# Antibody edits against the clamp loader small subunit

The target is the clamp loader small subunit of Shirahamavirus PTm1.

Target sequence: MNNQNELIDQIDYFPFLRAFWSTDGTYERLTNRAKQAHIRNLWQLLSRDQPQIMQMLNKEYNVAVMDAIHEASKHANRQPQYCYIKARPKNSKTLDRIKKFSPWVVNEFRTSNNLDLKDYEFFCDIEPDLVIASMDAIEKTLQQVKKPKKTKR

Starting Fv, with each chain numbered sequentially: VH: EVQLQQPGPVLVKPGASVRMSCKASGYTFTQYDLNWVKQSHGKSLEWIGIIYTDYKKAKYNQKFKGKATLTVDTSSSTAYMELNSLTSEDSAVYYCTRFPEGGYNEDGKDYWGQGTSVTVSS VL: DVVLTQTPLSLPVNIGDQASISCKSTKSLLAGNGNNYLDWYLQKPGQSPQLLIYLGSNRASGVPDRFSGSGSGTDFTLKISRVEAEDLGVYYCFQDRVGYTFGSGTKLEIK

All structures and binding effects described here are inferred by computation, not measured.

## Step 1: light Asp96 to Ser

This edit removes a negative charge from CDR-L3. The starting design, our first baseline, has no reliable pose, so Asp96 has no assignable contacts. The change is predicted to be harmful. The variant also lacks a reliable pose, leaving the cause unclear.

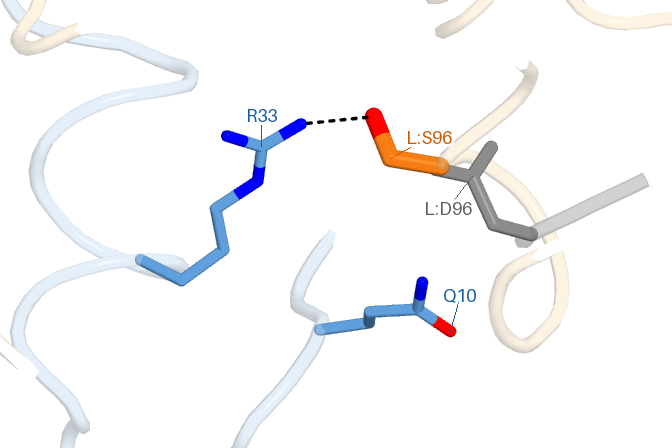
Light Asp96 to Ser near target Gln10 and Arg33, with the old side chain gray, the new one orange and target residues blue. Throughout, dashed lines are the polar contacts of just the one model drawn; some don't hold up in repeat predictions, and the text doesn't count them.

## Step 2: light Tyr37 to Glu and Gly99 to Ser

CDR-L1 trades a ring for an acid, and CDR-L3 gains a small hydroxyl side chain. Neither original residue has a known partner. The variant is expected to be a weaker binder. Its placement remains uncertain, so contacts offer no explanation.

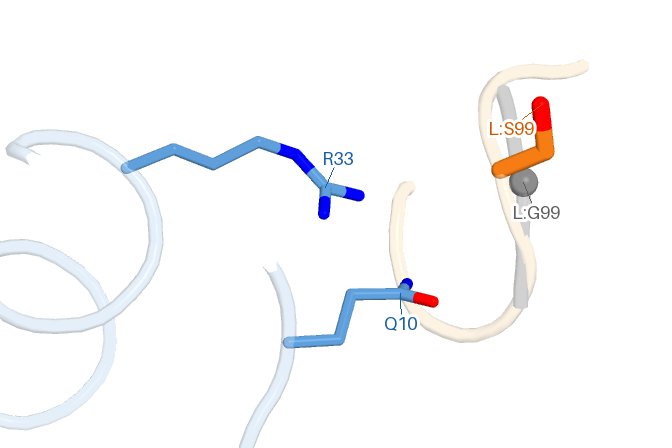
Light Gly99 to Ser near target Gln10 and Arg33, with the old binder laid onto the new pose.

## Step 3: heavy Lys59 to Asn and light Arg97 to Lys

These basic residues, in CDR-H2 and CDR-L3, have no defined contacts yet. Neutralizing the first and shortening the second is predicted to be harmful. Again no dependable pose emerges, and the starting design remains the baseline.

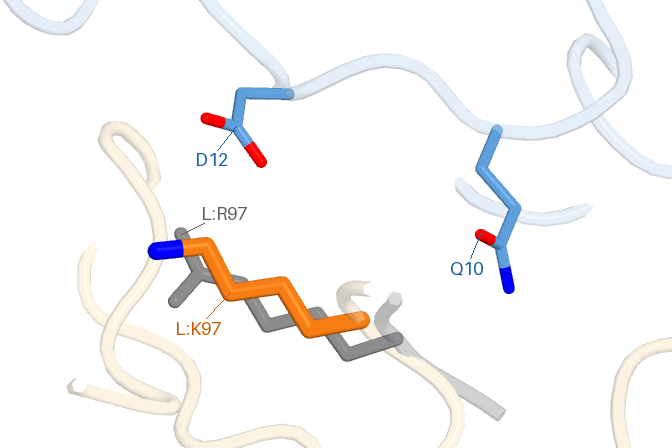
Light Arg97 to Lys near target Gln10 and Asp12.

## Step 4: heavy Glu101 to Tyr

An aromatic ring replaces a CDR-H3 acid whose partners are unresolved. The result is expected to be a far stronger binder and becomes the baseline. A pose now emerges, with Tyr101 grazing target Arg33 and Gln36. Such light contact hardly explains the gain; the ring may help shape the loop, or losing the charge may matter.

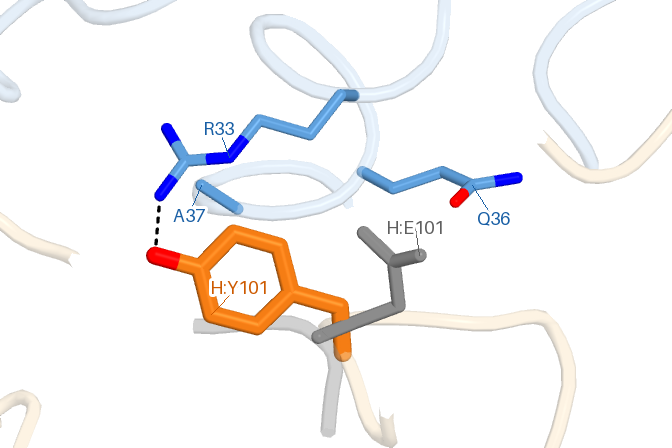
Heavy Glu101 to Tyr near target Arg33, Gln36 and Ala37.

## Step 5: heavy Gly102 to Gln and Tyr104 to Lys

In CDR-H3, Gly102 makes no consistent contact, while Tyr104 rests against target Tyr61. Together the edits are predicted to be helpful, and both carry forward.

Gln102 brushes target Gln36, Ile39 and Arg40, and Lys104 lightly touches target Asn58 and Tyr61. Heavy Asp107 takes over the salt bridge to target Arg40 from heavy Glu106. Heavy Tyr55 gains a hydrogen bond to the target Glu28 backbone, while light Asn33 loses one to target Asn41. The benefit may come from this wider rearrangement and cannot be assigned to either edit.

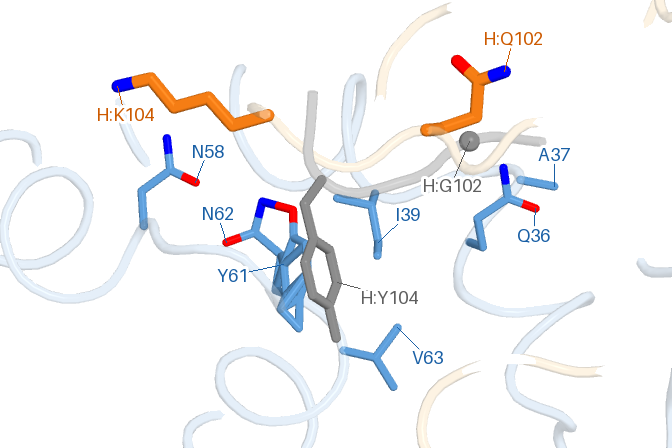
Heavy Gly102 to Gln and Tyr104 to Lys near target Gln36, Ile39 and Tyr61.

## Step 6: heavy Lys104 to Asn and light Gly99 to Glu

Lys104 skims target Asn58 and Tyr61, and Gly99 makes a backbone hydrogen bond with target Gln10. With both replaced, the design is expected to be a much weaker binder.

Asn104 lies against target Trp43, and Glu99 shifts the backbone bond to target Arg33. Light Arg97 picks up a bond to target Gln10, but light Asp96 loses its own, along with its salt bridge to target Arg33. Light Gly32 also releases target Asp12. The added acid may disturb this polar network, though the heavy edit could contribute.

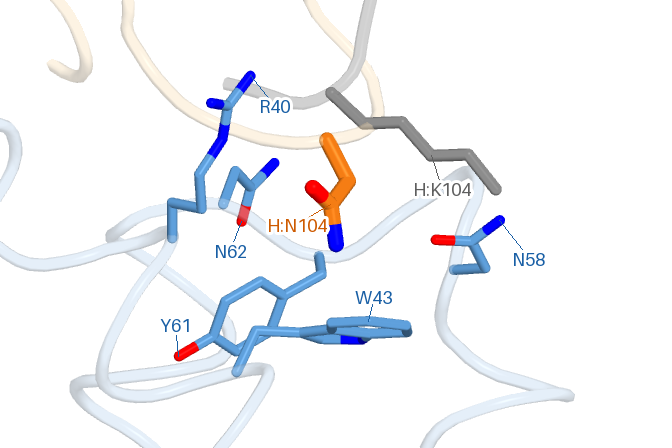
Heavy Lys104 to Asn near target Trp43, Asn58 and Tyr61.

## Step 7: heavy Ile50 to Tyr and Gly103 to Gln

Ile50 in CDR-H2 just reaches target Asp9, and Gly103 in CDR-H3 grazes target Arg40 and Tyr61. Enlarging both is predicted to be very harmful. No reliable pose survives. Crowding or lost glycine flexibility could be responsible.

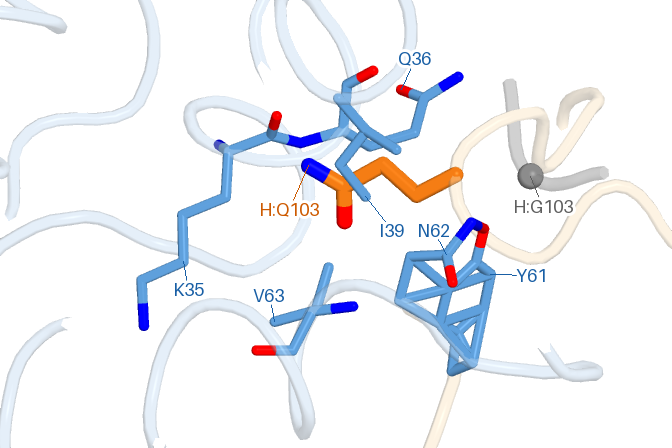
Heavy Gly103 to Gln near target Gln36, Ile39 and Tyr61, with the variant laid onto the earlier design's pose.

## Step 8: heavy Tyr101 to Glu

Tyr101, now packed against target Gln36, reverts to the starting residue. This is expected to give a weaker binder. Glu101 still lies against that glutamine, but light Tyr100 loses its packing with target Asp9. Together with step 4, this supports tyrosine over glutamate here, perhaps because it helps seat the rest of the antibody.

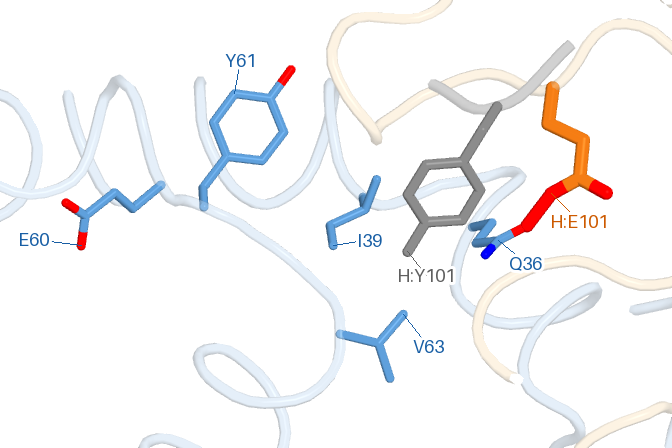
Heavy Tyr101 to Glu near target Gln36, Glu60 and Tyr61.

## Step 9: light Gly32 to Glu and Asp96 to His

Gly32 in CDR-L1 makes a backbone hydrogen bond with target Asp12. Asp96 makes backbone bonds with target Gln10 and Arg33, and also packs and forms a salt bridge with that arginine. The prediction is that this pair of edits is very harmful.

The pose becomes unreliable. Plausibly, Glu32 repels target Asp12 while histidine cannot supply the negative charge that target Arg33 pairs with.

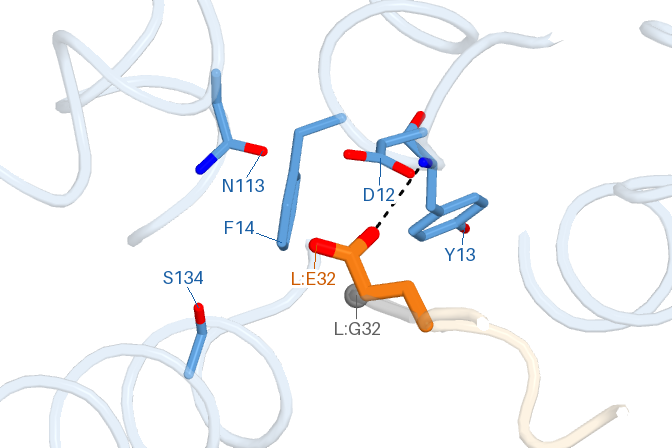
Light Gly32 to Glu near target Asp12, Tyr13 and Phe14.

## Step 10: heavy Gln31 to Glu and Tyr55 to Lys

Gln31 in CDR-H1 lightly touches target Asn32. Tyr55 in CDR-H2 lies against target Leu7 and hydrogen-bonds to the backbone of target Glu28 and Leu30. The edited design is expected to be a stronger binder and becomes the baseline.

Glu31 keeps the light touch. Lys55 retains the Leu7 packing without the hydrogen bonds, and light Asn35 gains a bond to target Asn41. Lysine's long hydrocarbon stem can cover a leucine, and its charge may suit nearby target Glu28, although no salt bridge appears. Neither edit is tested alone.

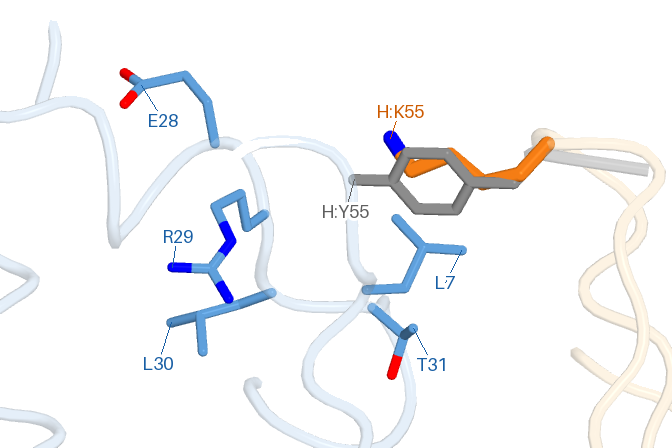
Heavy Tyr55 to Lys near target Leu7, Glu28 and Leu30.

## Step 11: light Asn33 to Tyr and Tyr37 to Trp

In CDR-L1, Asn33 packs against target Tyr13 and Asn41 and hydrogen-bonds to target His38 and Asn41. Tyr37 sits on target Ala37 and bonds to its backbone. The bulkier pair is predicted to be harmful.

Tyr33 extends to target Leu130 and Trp37 to target His38, but both positions lose their hydrogen bonds. So do light Gly32 and Asn35, and heavy Lys59 stops packing against target Asp9. Extra surface apparently cannot make up for the lost polar fit.

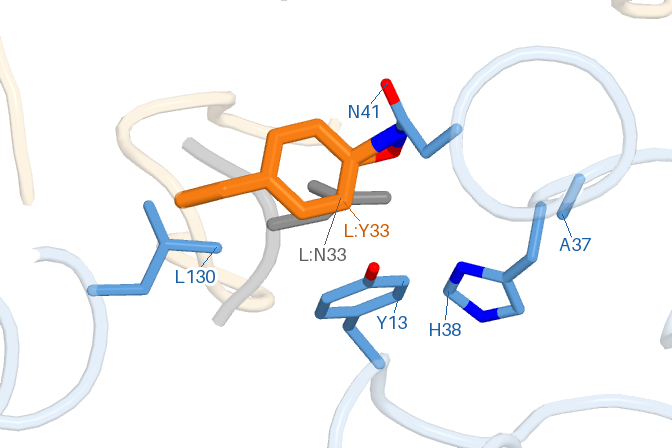
Light Asn33 to Tyr near target Tyr13, His38, Asn41 and Leu130.

## Step 12: heavy Asp54 to Gly and light Gly32 to Leu

Asp54 in CDR-H2 brushes target Asn32, while Gly32 holds target Asp12 through a backbone bond. A weaker binder is expected from these substitutions.

Gly54 has no lasting contact. Leu32 packs against target Asp12, Phe14 and Ser134 but gives up the bond, and light Tyr100 slips off target Gln10. As in step 9, a side chain at light position 32 may hinder the loop's close approach, though both steps include a second edit.

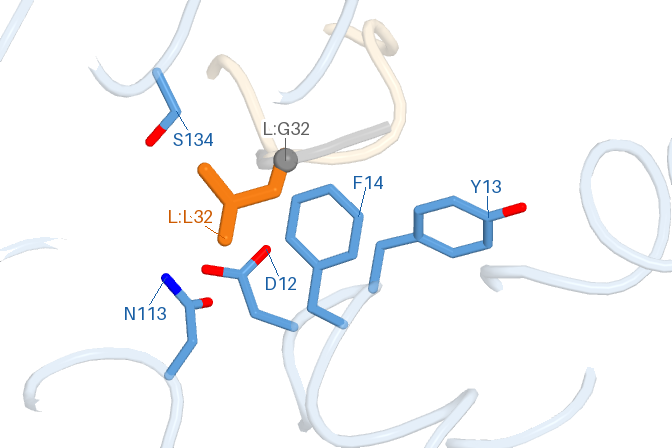
Light Gly32 to Leu near target Asp12, Phe14 and Ser134.

## Step 13: heavy Tyr101 to Asn and Lys104 to Gln

Tyr101 rests on target Gln36. In this baseline, Lys104 lies along target Lys59 and Glu60 and shares a backbone-to-backbone bond with target Tyr61. Swapping both for amides is predicted to be harmful.

Asn101 makes no stable contact, and Gln104 moves to target Gln36 and Ile39. Heavy Gln102 loses its bonds to target Gln36 and Ala37, and heavy Lys59 its packing against target Asp9. Heavy Glu31 and Asp54 gain hydrogen bonds, which seem insufficient to offset the rearranged CDR-H3.

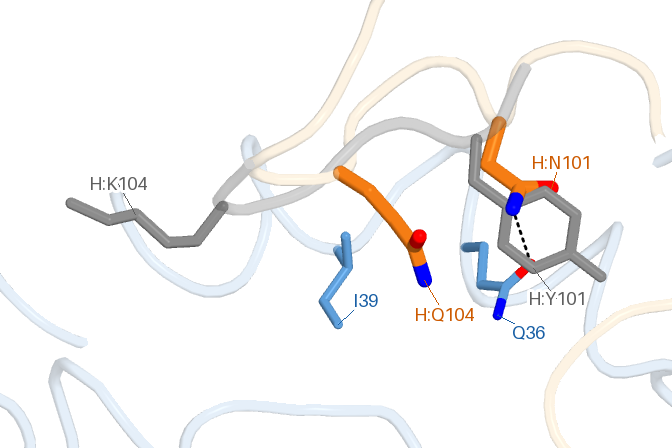
Heavy Tyr101 to Asn and Lys104 to Gln near target Gln36 and Ile39, with the old binder laid onto the new pose.

## Step 14: heavy Lys104 to Ser and light Asn33 to Val

Lys104 contacts the target loop from Lys59 to Tyr61, and Asn33 bonds to target His38 and Asn41. This variant is expected to be a far weaker binder.

Ser104 makes a backbone bond with target Arg40 instead, and Val33 packs against target Tyr13, Phe14 and Leu130 without hydrogen bonding. Heavy Gln102 and Lys59 lose the same contacts as in step 13, while heavy Asp54 bonds to target Asn32. Weakening two separate anchors probably explains the large drop.

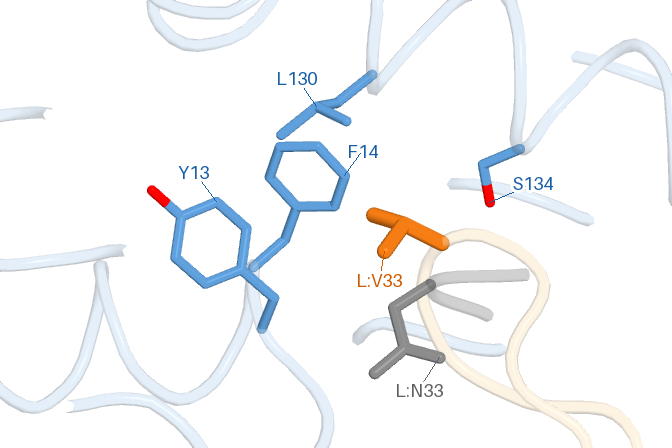
Light Asn33 to Val near target Tyr13, Phe14 and Leu130, with the old binder laid onto the new pose.

## The resulting design

The best design is the baseline from step 10: VH: EVQLQQPGPVLVKPGASVRMSCKASGYTFTEYDLNWVKQSHGKSLEWIGIIYTDKKKAKYNQKFKGKATLTVDTSSSTAYMELNSLTSEDSAVYYCTRFPYQGKNEDGKDYWGQGTSVTVSS VL: DVVLTQTPLSLPVNIGDQASISCKSTKSLLAGNGNNYLDWYLQKPGQSPQLLIYLGSNRASGVPDRFSGSGSGTDFTLKISRVEAEDLGVYYCFQDRVGYTFGSGTKLEIK

It carries heavy Gln31 to Glu, Tyr55 to Lys, Glu101 to Tyr, Gly102 to Gln and Tyr104 to Lys, with the light chain unchanged. It is expected to be a far stronger binder than the start, with moderate confidence in the modelled interface.

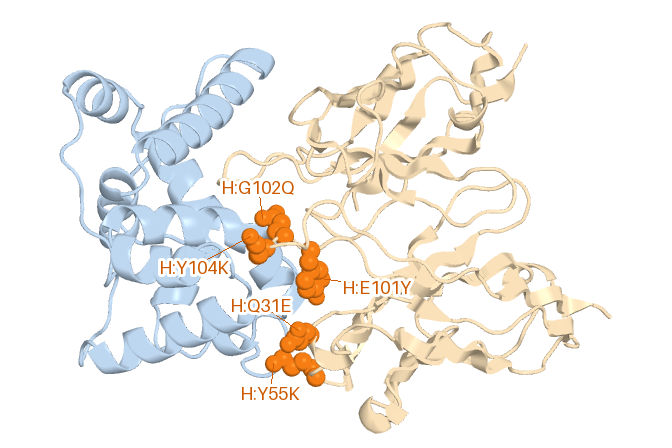
The whole final complex, with the target pale blue, the binder pale orange and side chains that differ from the start as orange spheres.

## What this target wants

The predictions favor a largely polar interface with matched charges: heavy Lys59 with target Asp9, light Arg97 with target Asp12, light Asp96 with target Arg33, and heavy Asp107 with target Arg40. Heavy Tyr52 and light Tyr100 add hydrogen bonds to target Asp9, while the long side chains of heavy Lys55 and Lys57 cover target Leu7.

In CDR-H3, the clearest preference is tyrosine over glutamate at 101, beside target Gln36. The models also favor Gln102 bonding to target Gln36 and Ala37, and Lys104 reaching the loop around target Glu60. In the light chain, they favor glycine at 32 and 99, and hydrogen-bonding Asn33, Asn35 and Tyr37 along target Ala37, His38 and Asn41.

The predictions argue against trading those CDR-L1 bonds for hydrophobic bulk, adding acids near target Gln10 and Asp12, shortening heavy Lys104, or enlarging heavy Ile50 and Gly103 together. These cautions come from paired edits, so each residue's share remains uncertain.